Substitutions in a minibinder against PqqA binding protein

The target is PqqA binding protein, with the sequence: MTQNFNLEQKIALRVGHRIQWEEAQQAHVLLFPEGMIKLNESAAEILKRCDGSKTGAQIIEELSADYPDVDLTQDVLLFLADAQEKSWIDVVRAT

The starting minibinder is: DEEEEEEEESEEERLKILLKIFREVFKDTYKIFKKMGVSEDRIISIYEKMLKVFLKNAPIFKSPKQARKFAKNHARVWIDYVKAELQ

The two are predicted to dock like this:
């Protein structure tokens, strides 16, 4: 259960992780030291916004504007919690 | 068969080009790691890991340009990762 993911903290890709368009695969990929993972469209749209400037709530708001026919809140929450567990993203601390 | 020989030689030539690209990218990456103070053993380990990933993805590259871009991006990933590790 991922019920405790804090949507009010800014989110960034973890160091050593990069999202990029891979022309050879015609898809976004997550590139990291040990390999590369092909991303589906929804994962790519979420991770592209994990640049340290936006909270999870802001990401949900932006995606909901782009996809108004679908309630994305729970799907994005679950994805972010899973991505955090996999160490793909970190929360940005205010210091 | 002459067509099979040409295809086999073309595939071998492609691999030589790809390996040259990888070595060129890693030569620059090596210099960066040396400036960062990374041990020779760690650099060799990173070389082996990067080469493994590069070769695993080699069938995907449709041009030398795509292969070079992949290698450069992966090198940057490793440089950023190692920087964070050293801090």
């Amino acid at each position: 259960m991922t019920q405790n993911f804090n949507l009010e903290q800014k989110i960034a890709l973890r160091v050593g992780h990069r999202i990029q368009w891979e022309e050879a695969q015609q898809a976004h990929v997550l590139l990291f030291p040990e390999g590369m993972i092909k991303l589906n469209e929804s994962a790519a749209e979420i991770l592209k916004r994990c640049d340290g400037s936006k909270t999870g709530a802001q990401i949900i708001e932006e995606l909901s504007a782009d996809y108004p026919d679908v309630d994305l809140t729970q799907d994005v929450l679950l994805f972010l919690a899973d991505a955090q567990e996999k160490s793909w993203i970190d929360v940005v601390r205010a210091t | 068969d002459e067509e099979e020989e040409e295809e086999e030689e073309s595939e071998e030539e492609r691999l030589k080009i790809l390996l040259k690209i990888f070595r060129e990218v890693f030569k620059d990456t090596y210099k960066i790691f040396k400036k960062m103070g990374v041990s020779e053993d760690r650099i060799i380990s990173i070389y082996e890991k990067m080469l493994k990933v590069f070769l695993k993805n080699a069938p995907i590259f449709k041009s030398p340009k795509q292969a070079r871009k992949f290698a450069k991006n992966h090198a940057r990933v490793w440089i950023d990762y190692v920087k964070a590790e050293l801090q």

Every structure and every effect on binding described here comes from computational prediction, not from laboratory measurement.

Step 1. Does the F70V variant clear the bar set by the starting design?

Prediction: No, it falls short. F70, in binder helix 3, rests against target L31 and M36, and with valine there the model cannot place the binder with confidence. Valine is also hydrophobic, but probably too short to cover this patch. The starting design stays.

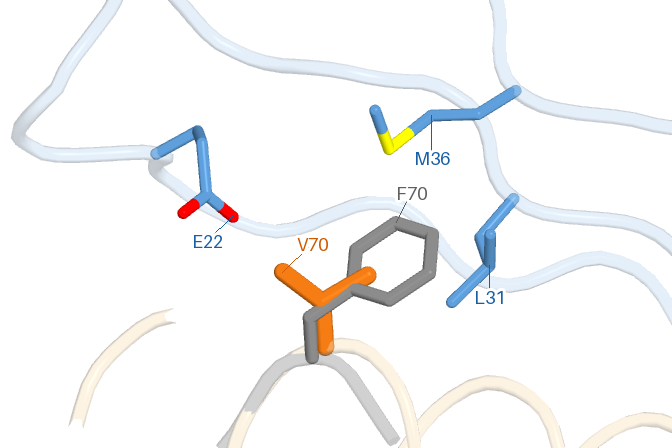
F70V is shown beside target E22, L31 and M36, with the old side chain gray, the new one orange and target residues blue. In every panel, a dashed line is a polar contact in that particular model; a bond that most other predictions lack is treated as absent in the text.

Step 2. Does W78M/Y81N/A84L push the affinity of the binder up or down?

Prediction: Down, by a wide margin. In binder helix 3, W78 and Y81 both lie against target P33, W78 also hydrogen bonds to that proline's backbone, and A84 meets target V15. The variant has no reliable bound arrangement. Aromatic rings pair well with proline, so losing both is a plausible cause, though no one substitution can be singled out. None is kept.

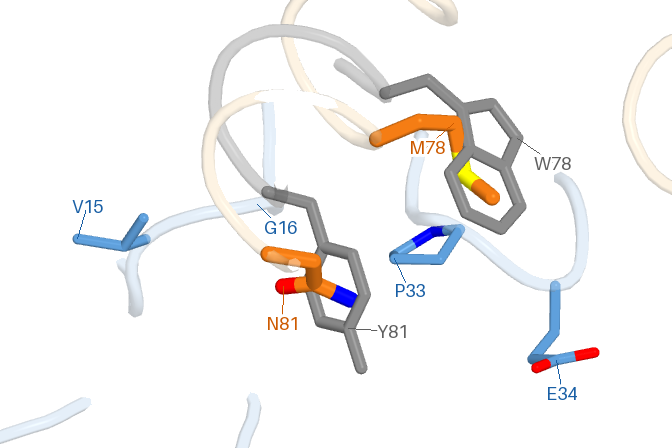
W78M and Y81N are shown with target V15, G16, P33 and E34.

Step 3. Is binding gained or reduced with H74I?

Prediction: Greatly reduced. H74, in binder helix 3, touches target L31 and hydrogen bonds to the backbone of target F32 and P33. An isoleucine side chain cannot form such bonds, which may be why the binder's position becomes uncertain. H74 stays.

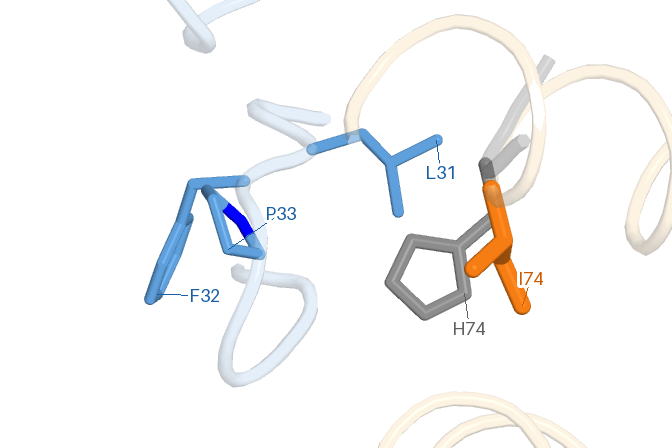
H74I is shown with target L31, F32 and P33.

Step 4. How does K49F/V77A/W78G compare with the best design so far?

Prediction: It probably performs far worse. K49, in binder helix 2, forms a salt bridge with target E34. In helix 3, binder V77 nestles among target G16, R18, L31, F32 and P33, while binder W78 holds that same proline. The variant yields no trustworthy complex. It gives up a charge pair and much nonpolar surface at once, so the costs cannot be separated. The starting design remains.

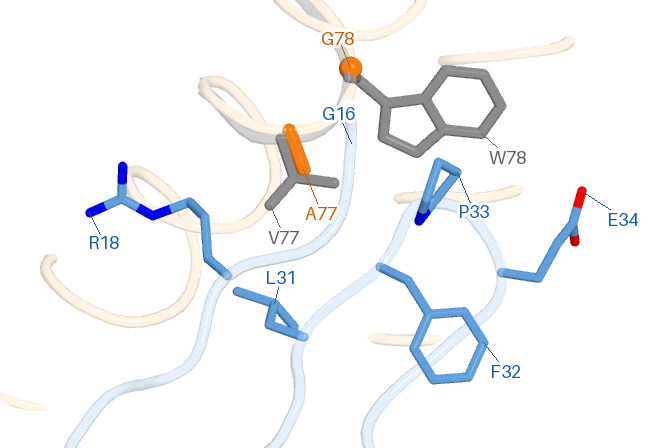
V77A and W78G are shown with target G16, R18 and L31 through E34, the variant laid onto the earlier design's pose.

Step 5. Could K49R boost the binder's affinity for the target?

Prediction: Yes, it likely boosts binding. Arginine keeps the salt bridge that lysine makes with target E34, and binder V53, a turn along helix 2, now touches that glutamate too. The longer reach and broader charged group of arginine may let the helix settle more comfortably. K49R is carried forward.

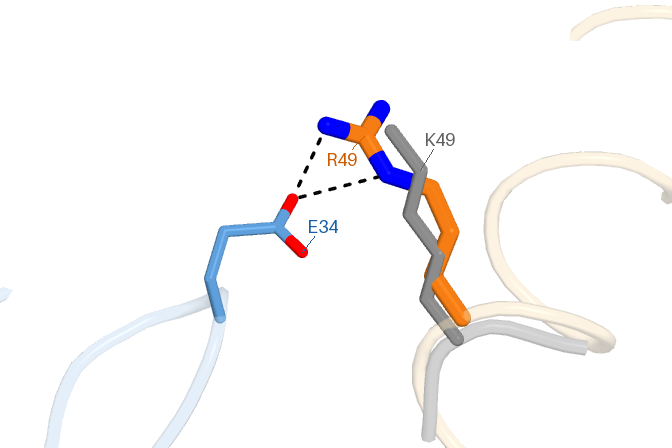
K49R is shown with target E34.

Step 6. Gain, loss or no change from W78Q?

Prediction: A large loss. Binder W78 offers target P33 both a broad nonpolar face and a hydrogen bond to its backbone; with glutamine, no convincing placement emerges. Glutamine can still donate a hydrogen bond, so the missing hydrophobic bulk is the likelier problem. The K49R design is retained.

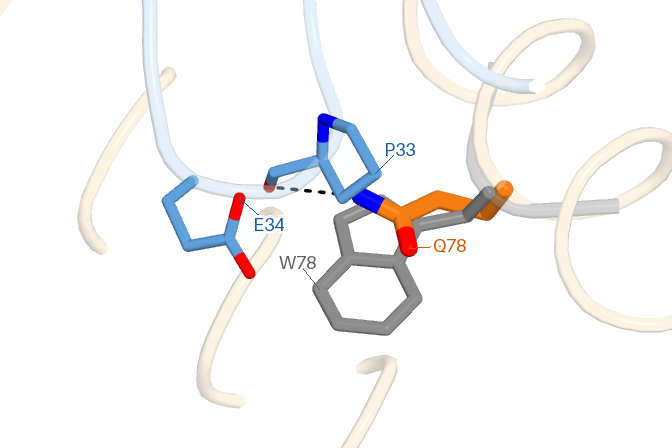
W78Q is shown with target P33 and E34.

Step 7. Is the R49H variant at least as good as the best design so far?

Prediction: No, it falls short. The salt bridge from binder R49 to target E34 disappears, and histidine finds no lasting partner. Being shorter and mostly uncharged at neutral pH, it is presumably a poor match for the glutamate. R49 stays.

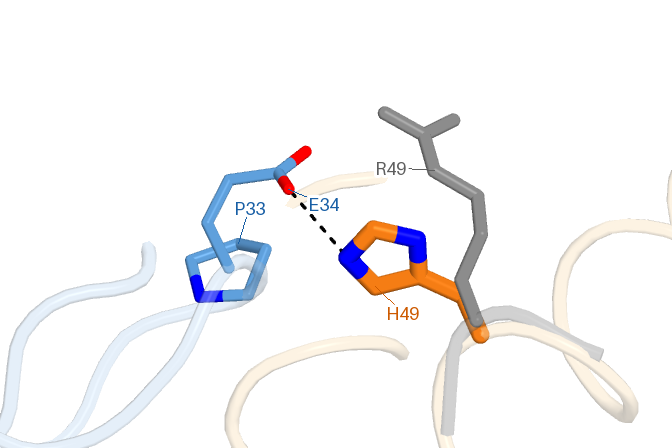
R49H is shown with target P33 and E34.

Step 8. Which way does R76E move affinity, up or down?

Prediction: Up. R76, in binder helix 3, lies against target R18, bringing two positive charges together. Glutamate replaces that pairing with a salt bridge. The benefit could come from relieving the repulsion, adding the attraction, or both. R76E is carried forward alongside K49R.

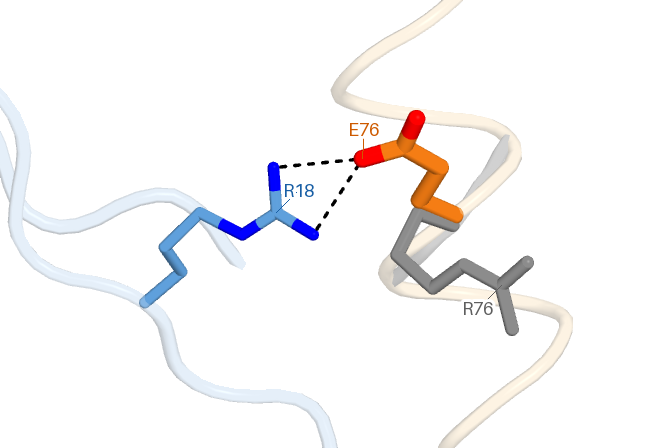
R76E is shown with target R18.

Step 9. Does Q66R strengthen or weaken binding?

Prediction: Neither; it is about unchanged. Q66, in binder helix 3, only grazes target A24, and arginine merely brushes target E23. The opposite charges form no salt bridge, and contact this light probably contributes little. Q66 stays.

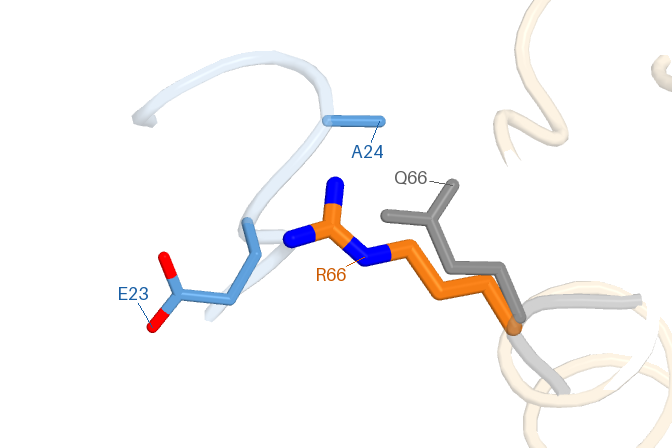
Q66R is shown with target E23 and A24.

Step 10. How does V53R fare against the best design so far?

Prediction: It probably does much worse. V53, in binder helix 2, fits against target E34 and G35, and arginine leaves the model unsure where the binder sits. Glycine has no side chain, so a partner can come close to its backbone. A long, charged residue probably cannot fit that space, even with a glutamate nearby. V53 stays.

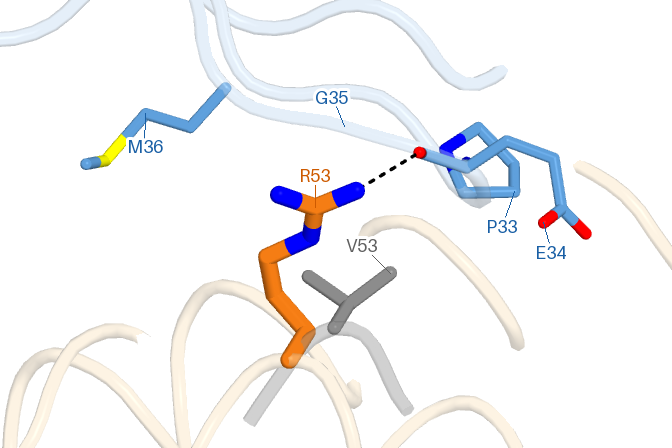
V53R is shown with target P33, E34, G35 and M36.

Step 11. Could V77Y tighten the binder's hold on the target?

Prediction: No, it likely weakens it sharply. Binder V77 sits among target G16, L31, F32 and P33. Tyrosine hydrogen bonds to the backbone of target G16 and contacts target R18, L31 and F32, but the binder shifts. Binder R49 trades its salt bridge with target E34 for a hydrogen bond to the backbone of target P33. Binder V53 moves from target E34 and G35 to M36, and binder N57 gains a hydrogen bond to target Q25. The ring seems too large for the site, and the new bonds apparently do not repay the displacement. V77 stays.

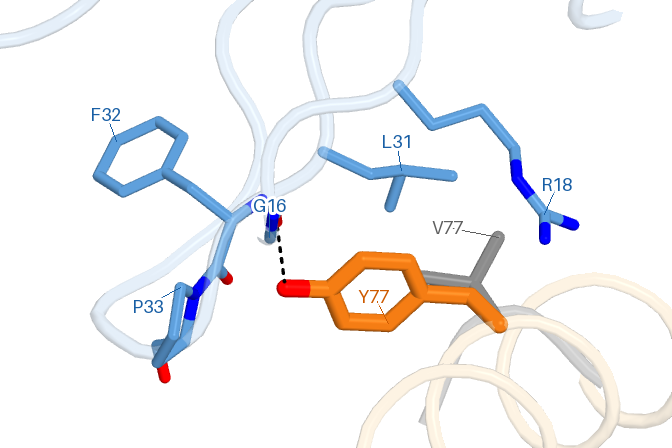
V77Y is shown with target G16, R18, L31, F32 and P33, the old binder laid onto the new pose.

Step 12. Does E76S bring a gain, a loss or no change?

Prediction: Essentially no change. Serine replaces the salt bridge to target R18 with a hydrogen bond. Since a neutral residue does about as well as glutamate, the improvement in step 8 probably owes most to removing the binder's positive charge. The design keeps E76.

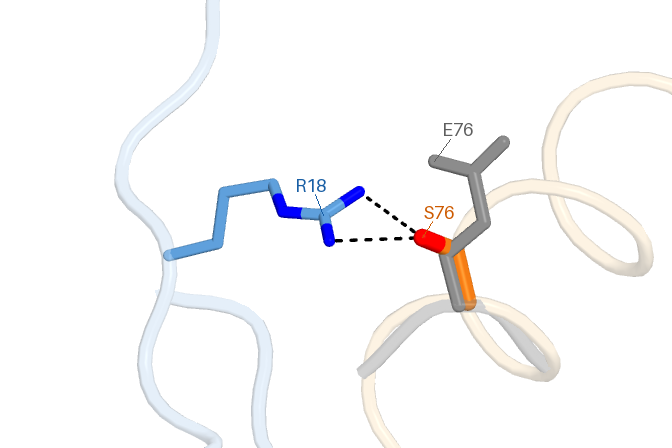
E76S is shown with target R18.

Step 13. Does the V53F variant measure up to the best design so far?

Prediction: No, it falls below it. Where valine meets target E34 and G35, phenylalanine meets target L31, G35 and M36. Meanwhile binder F70 and H74 both lose touch with target L31, and H74 loses its hydrogen bond to the backbone of target F32. The larger side chain appears to win its contacts by crowding out its neighbours. V53 stays.

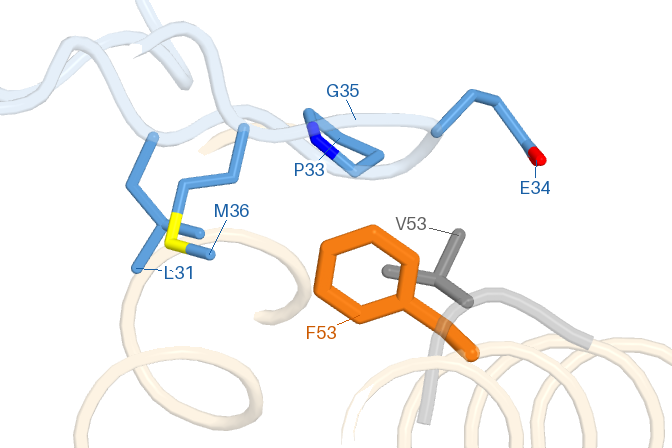
V53F is shown with target L31 and P33 through M36.

Step 14. Does affinity go up or down with E8P/N57F/N73D?

Prediction: Up. Binder position 8 lies in a loop and makes no persistent target contact as either residue. In helix 2, binder F57 lies against target M36 as asparagine did, offering a more hydrophobic partner. In helix 3, binder N73 only skims target R18, Q20 and L31, whereas aspartate presses against Q20 and hydrogen bonds to it. Binder H74 loses its contact with target L31. Either interface substitution could help, and proline might stiffen the loop, but their shares are unknown. All three are carried forward.

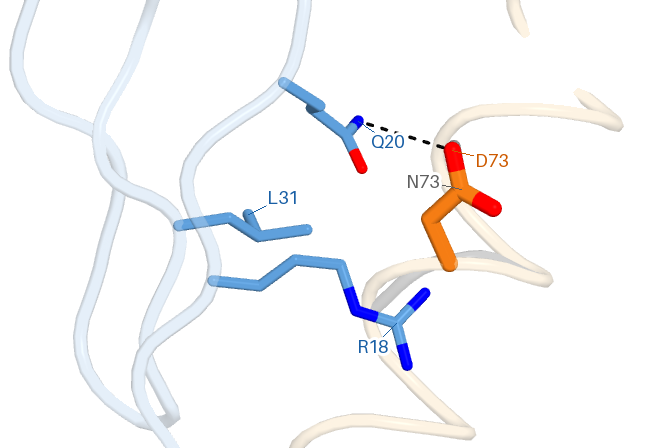
N73D is shown with target R18, Q20 and L31.

Step 15. Is binding gained or reduced with I60R?

Prediction: Reduced. I60, in binder helix 2, leans on A24 and Q25 in a target helix, while arginine holds no stable contact. A compact nonpolar side chain seems to suit this spot better than a flexible, charged one. I60 stays.

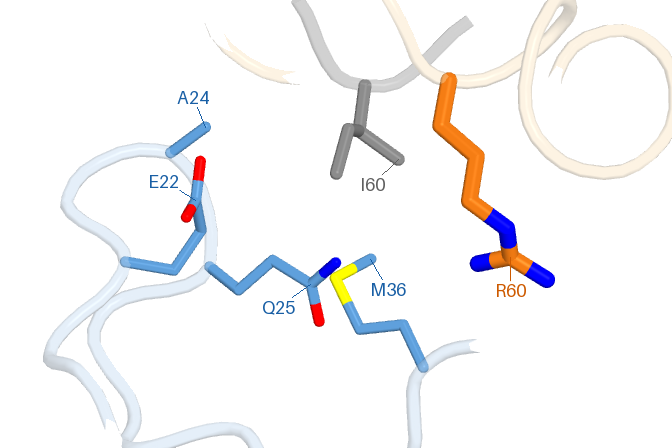
I60R is shown with target E22, A24, Q25 and M36.

Step 16. How does D73E affect the binder relative to the best design so far?

Prediction: The variant probably underperforms. Glutamate preserves the charge and the hydrogen bond to target Q20 but loses aspartate's close packing against that residue. The extra methylene group may spoil the fit, suggesting that length matters here. D73 stays.

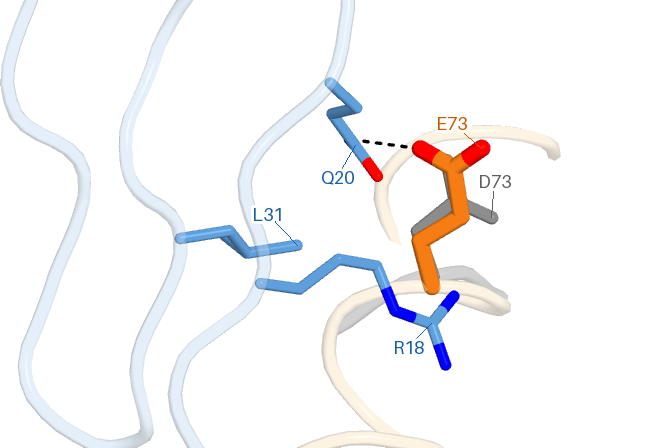
D73E is shown with target R18, Q20 and L31.

Step 17. Could K62A/E76Q/D80V raise affinity for the target?

Prediction: No, binding likely stays level. K62, in a binder loop, scarcely reaches target A24, and alanine makes no regular contact. In binder helix 3, E76Q reduces the salt bridge with target R18 to a faint touch, and D80V exchanges glancing contacts with target V15 and R18 for equally light ones with V15 and G16. Offsetting effects are possible, but the result fits the idea that binder position 76 tolerates a neutral residue. None of the three is kept.

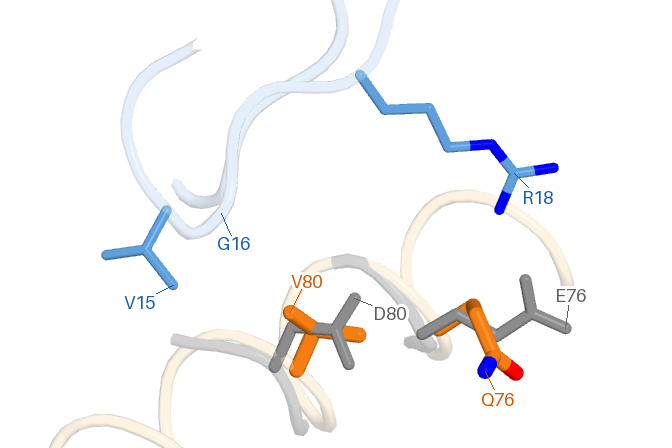
E76Q and D80V are shown with target V15, G16 and R18.

Step 18. Gain, loss or no change from A84V?

Prediction: No appreciable change. Near the end of binder helix 3, alanine and valine both rest on target V15. There seems to be room for a slightly larger nonpolar group, but no reward for it. A84 stays.

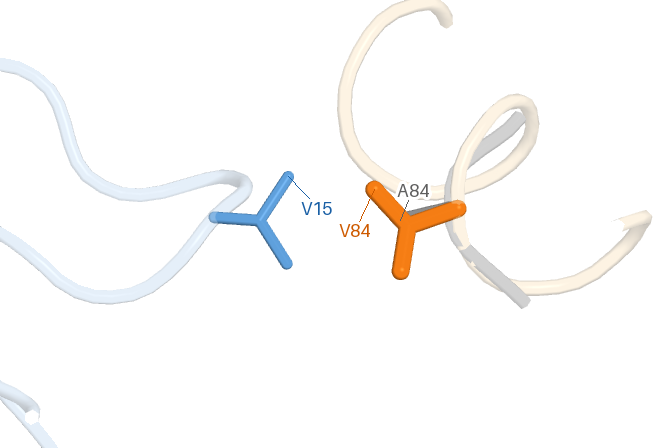
A84V is shown with target V15.

Step 19. Does the W78I variant clear the bar set by the best design so far?

Prediction: Yes, it roughly matches it. Isoleucine still lies against target P33, though the backbone hydrogen bond is gone. Binder V53 also loses contact with target E34, and binder V77 with target P33. Set beside W78Q, tested on an earlier design, this suggests that nonpolar contact with the proline matters more than the hydrogen bond. With no predicted gain, W78 stays.

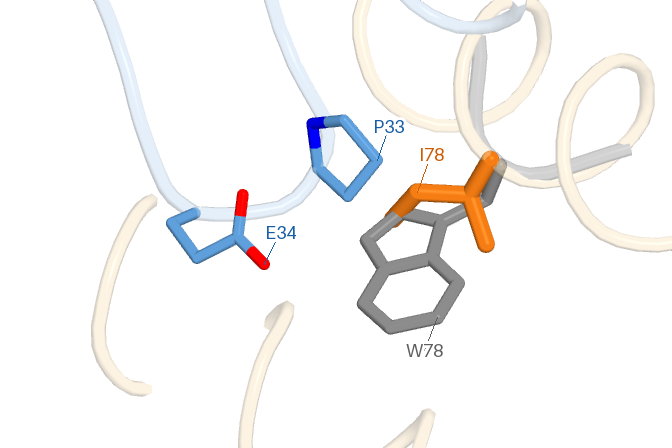
W78I is shown with target P33 and E34.

The best design overall carries E8P/K49R/N57F/N73D/R76E. It is predicted to bind far better than the starting design, and its interface is modelled with confidence.

Its sequence is: DEEEEEEPESEEERLKILLKIFREVFKDTYKIFKKMGVSEDRIISIYERMLKVFLKFAPIFKSPKQARKFAKDHAEVWIDYVKAELQ

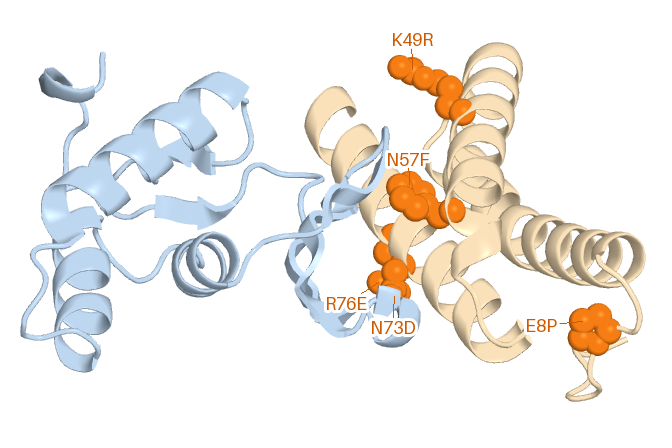
The whole final complex is shown with the target pale blue, the binder pale orange and the side chains that differ from the start as orange spheres.

The predictions favor a binder whose helices 2 and 3 fit closely around the target stretch from L31 to M36. At the centre, they favor a large hydrophobic residue, binder F70, against target L31 and M36, and binder H74 hydrogen bonding to the backbone of target F32 and P33. Binder positions 53 and 77 do best with small, nonpolar valine among the residues tried. Target P33 appears to want hydrophobic cover from binder position 78, where tryptophan or isoleucine serves, with binder Y81 alongside.

Around this centre, the predictions favor arginine at binder position 49 facing target E34, isoleucine at 60 facing target A24 and Q25, and an acidic or neutral polar residue at 76 facing target R18. Binder F57 on target M36 and binder D73 on target Q20 belong to a favorable combination, although neither is introduced alone. Binder positions 66 and 84 tolerate the substitutions tried, without benefit.

The predictions argue against a positive charge facing target R18, bulky side chains at binder positions 53 and 77, a smaller residue at 70, and loss of hydrogen bonding at 74. They also disfavor histidine at 49, arginine at 60, the longer glutamate at 73 and polar glutamine at 78.